Tuning a nanobody against Stage II sporulation protein R

The target is Stage II sporulation protein R from Lachnospiraceae: MNKNWKKGIFFLLLFLAVMPMIHMYREQRMQKEIAEKILRFHVIANSDSREDQELKLKVRDAVGLYMKDQMKEVTNRKEAEETANANLKKIEKVAEDVIAKEGRSYTVNAFIGPVDFPLKTYGAYSFPAGTYEAVEVVIGEGAGKNWWCVMYPNMCFQGSMYEVIDEKAETSLQEVLTQEEYDSIIEDSDYKIQFKYLSFLNHYL

The starting nanobody is: EVQLVESGGGLVQTGDSLRLSCAASGSNVSHSLMAWFRQAPGKQRELVARVSGSGNTYYADFAKVRFTISRDTAKQTVYLQMSSLRPEDTAVYYCAVVYFSDTYWGQGTQVTVSS

Folding the sequences together gives this model.
């Protein structure tokens, strides 16, 4: 075994170590770019009981509807954040009114700041895990399972199912995100990339 | 996975002060909501206080005056400073963190306040 053979093995091993790091860096950069353009929404239920989980969804709907109206003239995440921050007390009041109508007396604490979100899918769109600016709404003790959404552009508010995003929300995503960012979150883009790669490999097998 | 380890519990007398600590490990929780809960014998677990990643705090009514929650983000640690302790504060105190999809709980630390 000569010196050139050992150098070849070394560079192959280096390549295999570096490529995952480059991929991770690109995904983190993409997430940060998306996070600068959207405002997330996070609702934490009082408990895992069926009643508290249902109440969480009613609070989500009421707050989402209220903020949709407040954000009609908002054109970017910074304006959305300012609008949400100016409305934190109203968000608490809207939520507490819903809770009272449901025969409960939980308090609500609303605040805004950075929050770590898991990977979340809304219809055809998957938002990467990472840190986002978010409005957080904590119901009562906040010991229950969470709900995550996108407040700006508004994607938290659909008729009967939150798995389906209306055409206005889809248009807003396309206007808020670059094409590269938009393509990175849509399910079809990921599927076509994977299919193309698998087809290429099959050619050599 | 996030792991939480409480410490600082013990037996104290009425009127004493005590500082609880909860260290998080396994993941970065600097942007996570962290909280202290307590459970007295025969009672349901109840919130004592919570602090957000940005430093926003919330206290149960019984805790507003006598207890202070704080965090040291660099150490991934949340604290509960308890003052003017009373026998009714006797409970197991649990640390909790809301990390991504789930709430993670520590093992608890016993606080016993004698008359």

Every structure and outcome here is a computational prediction, not a measurement.

Is the predicted effect of the nanobody mutation S52T on affinity positive, negative, or null? Strongly negative. S52, in CDR2, rests against the target's F111, and with threonine there the nanobody has no reliably modelled position on the target. Threonine adds only a methyl group, which suggests a tight space. The parent sequence, meaning the best design so far, stays unchanged unless a step improves on it.

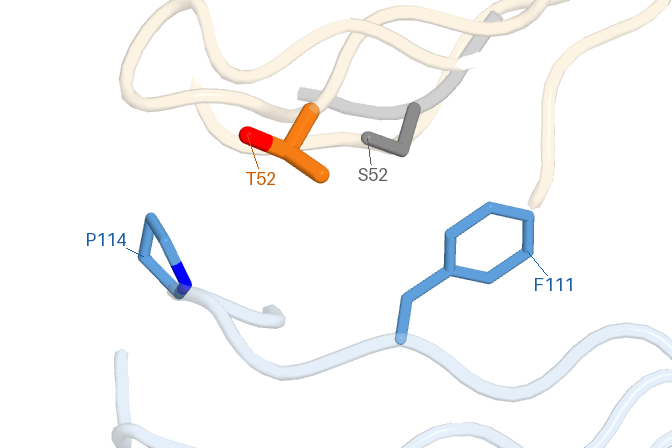
S52T, with the old side chain in gray, the new one in orange, and target residues F111 and P114 in blue. Here and below, any dashes link polar atoms that lie close in one sampled model; a bond that most other predictions lack is treated as absent in the text.

If H31K were adopted, would it be worth keeping? No, predicted binding declines sharply. In CDR1, H31 lies against the target's P114, V115, D116 and T131, whereas the lysine variant cannot be placed with confidence. Lysine could in principle pair with D116, but a flexible chain may be a poor substitute for a compact ring.

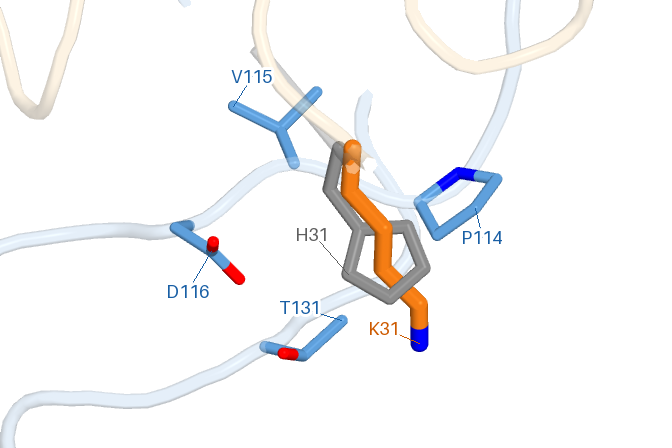
H31K overlaid on the parent's pose, with target residues P114, V115, D116 and T131.

Is binding preserved, improved, or reduced following S54N? Greatly reduced, in the prediction. S54 in CDR2 only grazes the target's I112 and P114, yet asparagine leaves the whole binding arrangement uncertain. A larger side chain may not fit here.

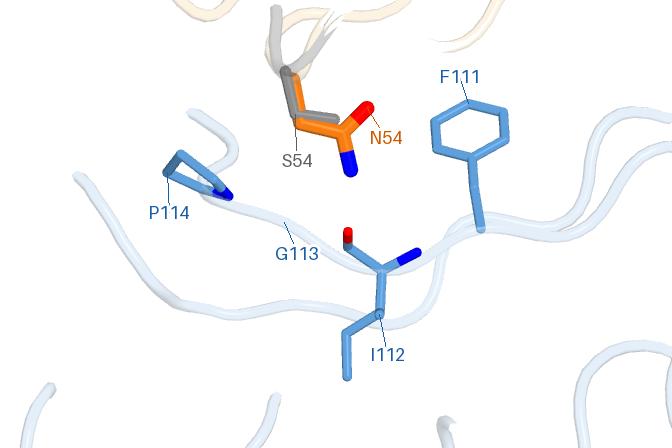
S54N overlaid on the parent's pose, near target residues F111 to P114.

True or false: Y58L strengthens binding. False; modelled binding gets much weaker. Y58 in CDR2 hydrogen-bonds to the target's T107 and leans on N109, while the leucine variant yields no convincing complex. Leucine has neither the hydroxyl nor the flat ring, and either loss could matter on this polar patch.

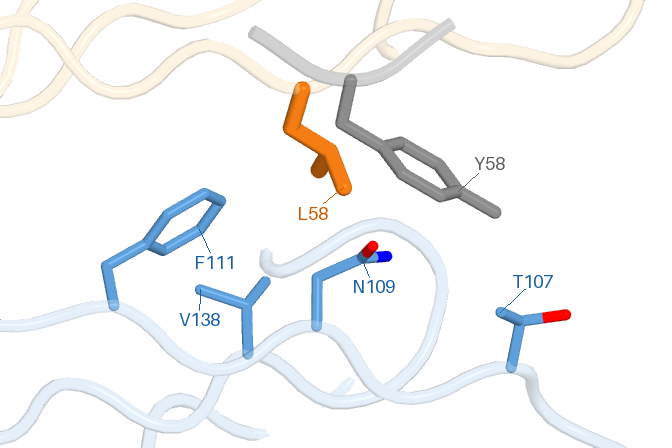
Y58L with target residues T107, N109, F111 and V138.

Is the effect of S54G on affinity positive, negative, or null? Positive, as computed, so G54 joins the parent sequence. Serine brushes the target's I112 and P114, and glycine brushes only P114, so no new contact explains the gain. Together with S54N, this suggests that the loop benefits from less bulk or more backbone freedom.

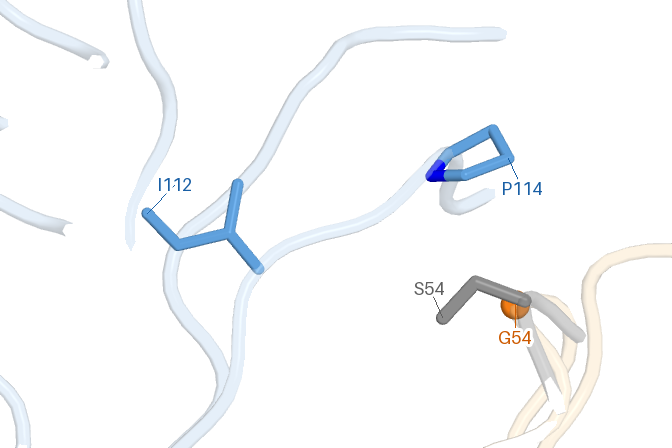
S54G beside target residues I112 and P114.

Would T103K be worth keeping? No, expected binding falls steeply. T103 in CDR3 makes only glancing contact with the target's A143 and G144, and with lysine the nanobody's placement becomes unreliable. A long, charged side chain may be hard to accommodate beside this target loop.

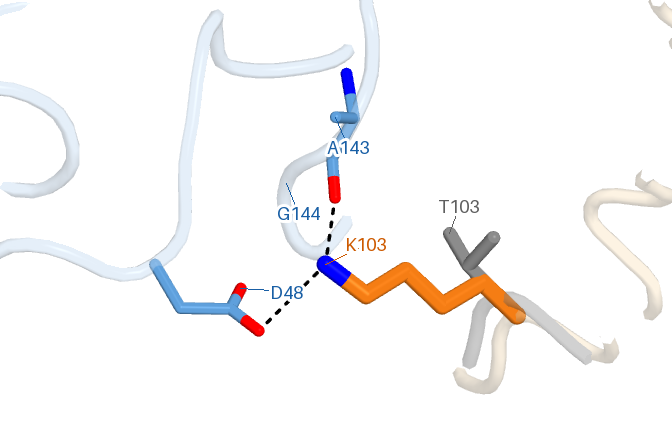
T103K with target residues D48, A143 and G144.

Is binding preserved, improved, or reduced after D102L? The prediction is a large reduction. D102 in CDR3 forms a salt bridge with the target's K145, and the leucine variant has no dependable pose. Removing the charge that complements that lysine is the likely cost.

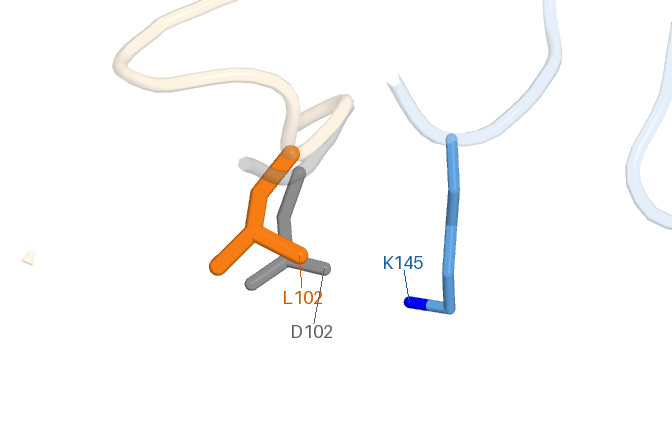
D102L overlaid on the parent's pose, with target residue K145.

True or false: S52E strengthens binding. False; predicted binding is far weaker. Serine's contact with the target's F111 gives way to an uncertain complex. Crowding is again plausible, now with a negative charge beside a nonpolar ring.

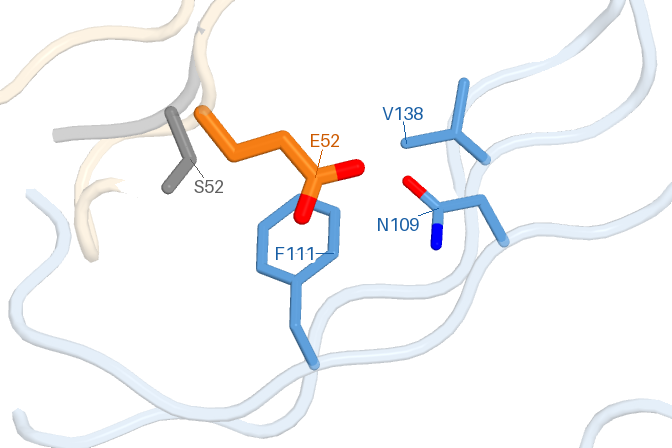
S52E overlaid on the parent's pose, with target residues N109, F111 and V138.

Does H31Q have a positive, negative, or null effect on modelled affinity? Negative. In the current parent sequence, H31 hydrogen-bonds to the target's D116 and T131 as well as packing there. Glutamine keeps contact with P114, V115 and D116 but loses those bonds and the packing against T131. As with lysine, the histidine ring seems the better fit.

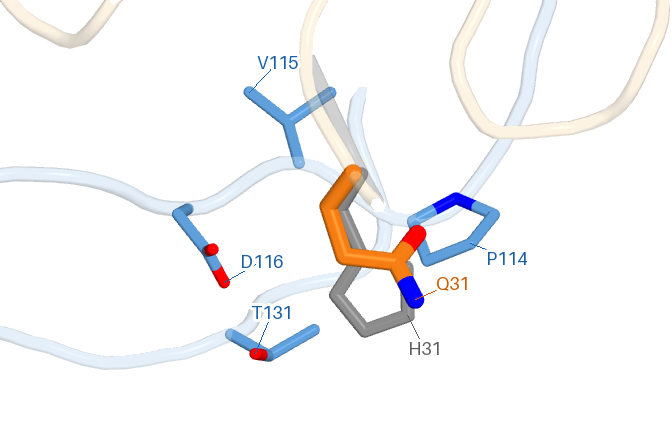
H31Q with target residues P114, V115, D116 and T131.

If S52I were adopted, would it earn its place? No, computed binding declines severely. Isoleucine might seem a better partner than serine for the target's F111, but no trustworthy pose emerges. Polar, charged and hydrophobic replacements have all fared badly, which points to size as the shared problem.

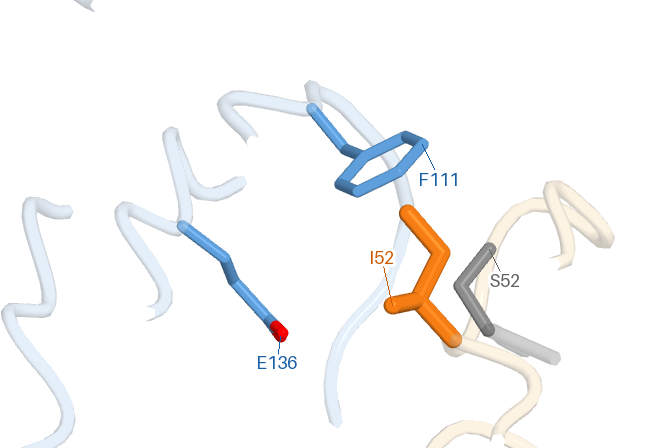
S52I with target residues F111 and E136.

Is binding preserved, improved, or reduced following R50K? Heavily reduced, according to the prediction. R50 in CDR2 lies against the target's V138 and hydrogen-bonds to the backbone of G140. Lysine keeps the charge but leaves the docking in doubt, so arginine's reach and flat hydrogen-bonding tip probably matter.

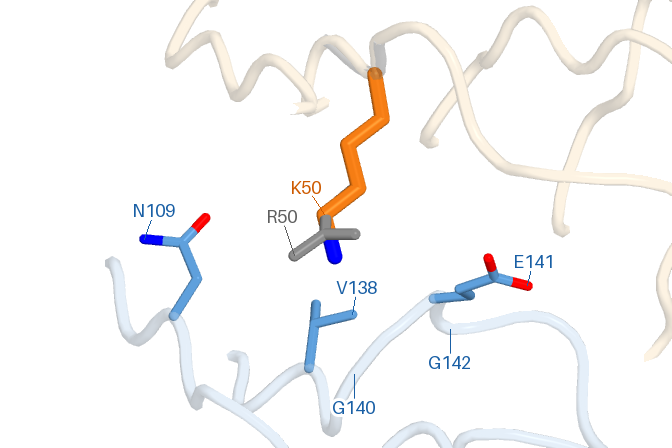
R50K overlaid on the parent's pose, with target residues including N109, V138 and G140.

True or false: N56W strengthens binding. False; it is predicted to weaken. Like asparagine, tryptophan at this CDR2 position contacts the target's F111, and it adds a hydrogen bond to the backbone of I112. Elsewhere, the nanobody's R50 gains a hydrogen bond to target N109, but L47 loses its packing against target E141 and Y58 its bond to target T107. The bulky ring may shift the nanobody at the expense of other contacts.

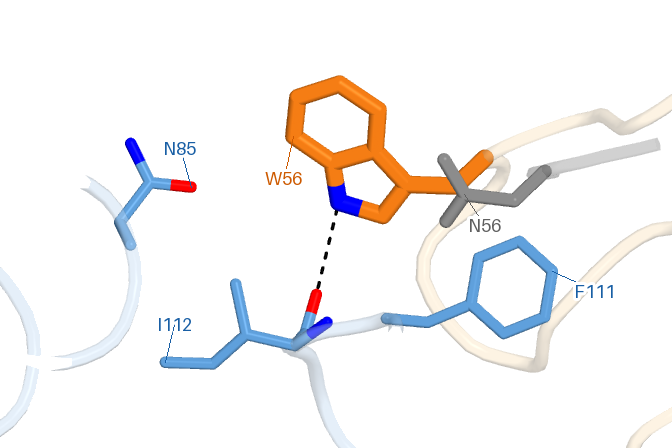
N56W with target residues N85, F111 and I112.

Is the expected effect of T103S on affinity positive, negative, or null? Negative. Where threonine only skims the target, serine packs against A143 and hydrogen-bonds to the backbone of G142 and A143. The nanobody's L33 also gains contact with target V138, while Y58 loses its bond to target T107. That loss may contribute, but the contacts do not clearly explain the decline.

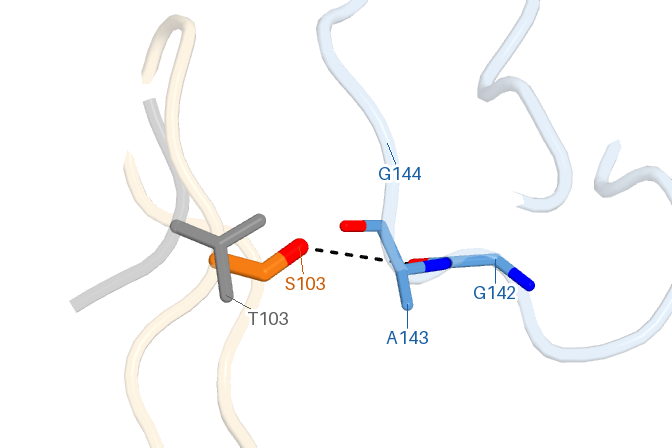
T103S with target residues G142, A143 and G144.

Would S101E be worth adopting? Yes, predicted binding improves, and E101 enters the parent sequence. S101 in CDR3 sits loosely near the target's P118, K145, N146 and W148, whereas glutamate forms a salt bridge with the target's K120. Its length and negative charge appear to put an underused position to work.

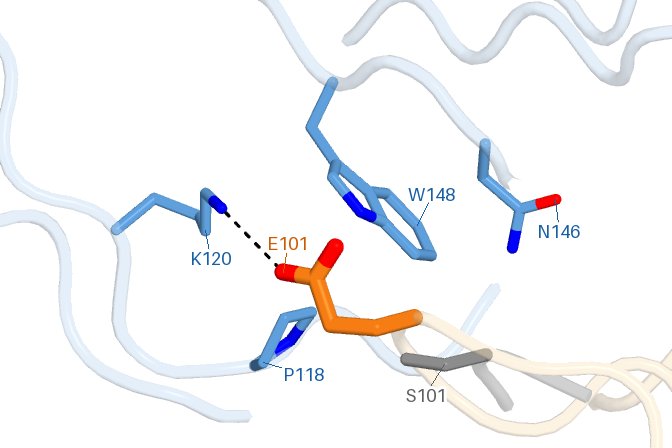
S101E with target residues P118, K120, N146 and W148.

Is binding preserved, improved, or reduced following F100G? Improved in the model, so G100 is carried forward. This CDR3 position gives up its packing against the target's D116, F117 and P118 but keeps its backbone hydrogen bond to N146. The nanobody's S30 and H31 now bond to target D116 through their backbones, and its F37 gains contact with target A143. Meanwhile, H31 loses its earlier bonds to D116 and T131 and its packing against D116. Removing the ring may let the neighboring loops settle more comfortably.

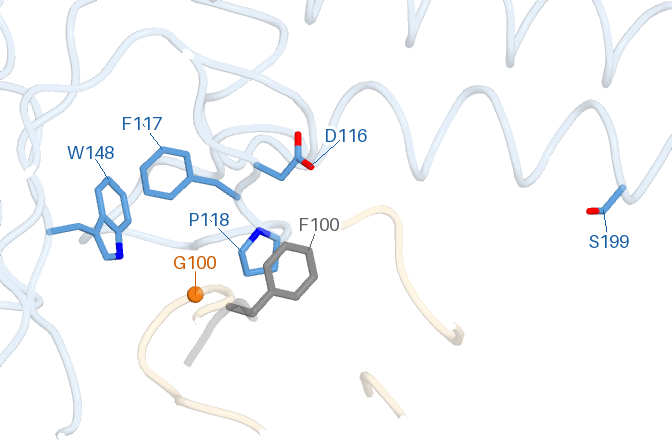
F100G with target residues D116, F117, P118, W148 and S199.

True or false: L33R strengthens binding. False; computed binding gets much weaker. L33 in CDR1 lightly touches the target's I44, F111 and V138, while arginine presses on F111 and forms a salt bridge with E136. The nanobody's H31 and S32 gain backbone bonds to target D116, and H31 loses contact with target V115. Fitting a large, charged group into a hydrophobic patch may cost more than the new bonds repay.

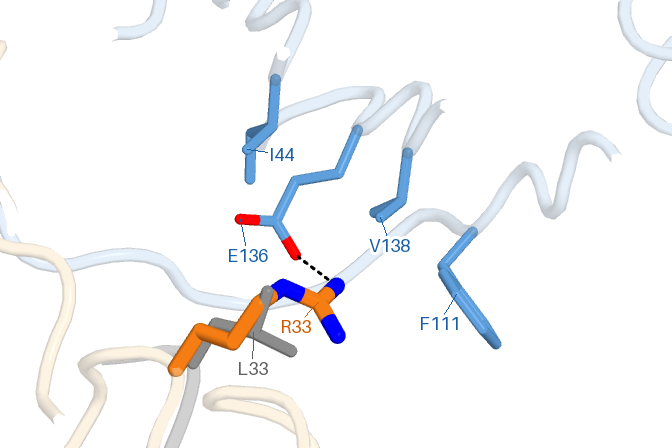
L33R with target residues I44, F111, E136 and V138.

Is the effect of Y99N on affinity positive, negative, or null? Negative, as modelled. Y99 in CDR3 covers the target's D116, F117 and P118, while asparagine makes no lasting contact. The nanobody's H31 regains its packing against D116, apparently too little to replace the aromatic ring.

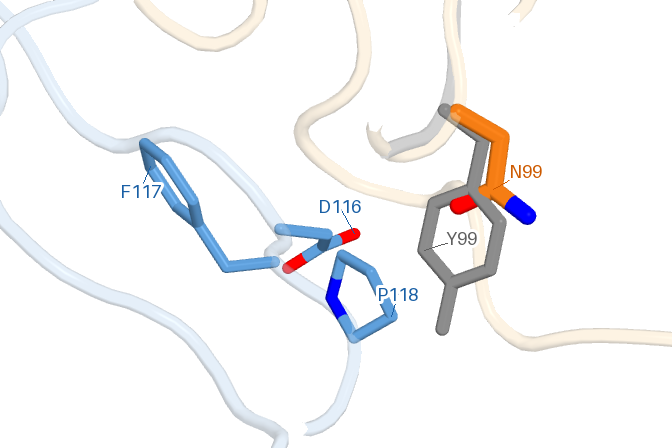
Y99N with target residues D116, F117 and P118.

The best design overall carries S54G, F100G and S101E. Its interface is confidently modelled, and it is predicted to bind far better than the starting nanobody.

Its sequence is: EVQLVESGGGLVQTGDSLRLSCAASGSNVSHSLMAWFRQAPGKQRELVARVSGGGNTYYADFAKVRFTISRDTAKQTVYLQMSSLRPEDTAVYYCAVVYGEDTYWGQGTQVTVSS

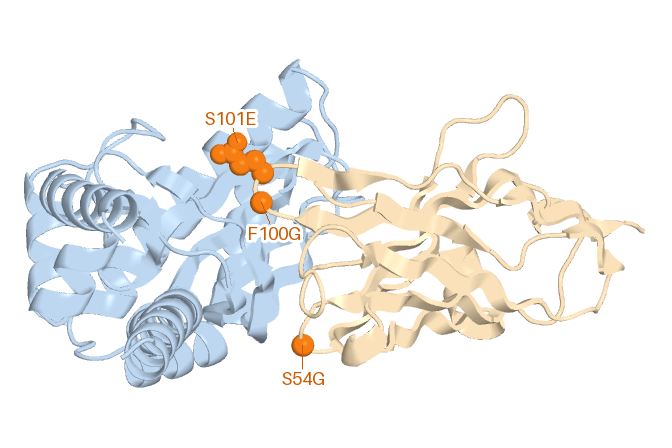
The final complex, with the target in pale blue, the nanobody in pale orange, and the mutations S54G, F100G and S101E marked by orange spheres.

What does this target want from a binder? In CDR3, the predictions favor acidic side chains at 101 and 102, facing the target's K120 and K145. E101 also hydrogen-bonds to target Y162, and the backbones of G100 and E101 engage target N146. An aromatic ring suits position 99, against target D116 to P118, but glycine does better than phenylalanine at 100. V98 supplies hydrophobic contact with target I44.

In CDR1, the predictions favor histidine at 31, against the target's P114, V115 and T131, with the backbones of S30 and H31 bonding to target D116. In CDR2, they favor arginine at 50, reaching target N109, V138 and G140, and tyrosine at 58, against target N109. Modest size suits the residues around target F111 and P114: serine at 52, glycine at 54 and asparagine at 56. The framework's F37, L47 and W105 also meet the target loop bearing E141 and A143, though no step tests them.

The predictions argue against adding bulk at 52, 54 or 56, putting arginine at 33, removing the charge at 102, or replacing T103 with lysine or serine. Even conservative swaps such as S52T and R50K can be costly, and a new hydrogen bond or salt bridge seems to help only when the rest of the interface accommodates it.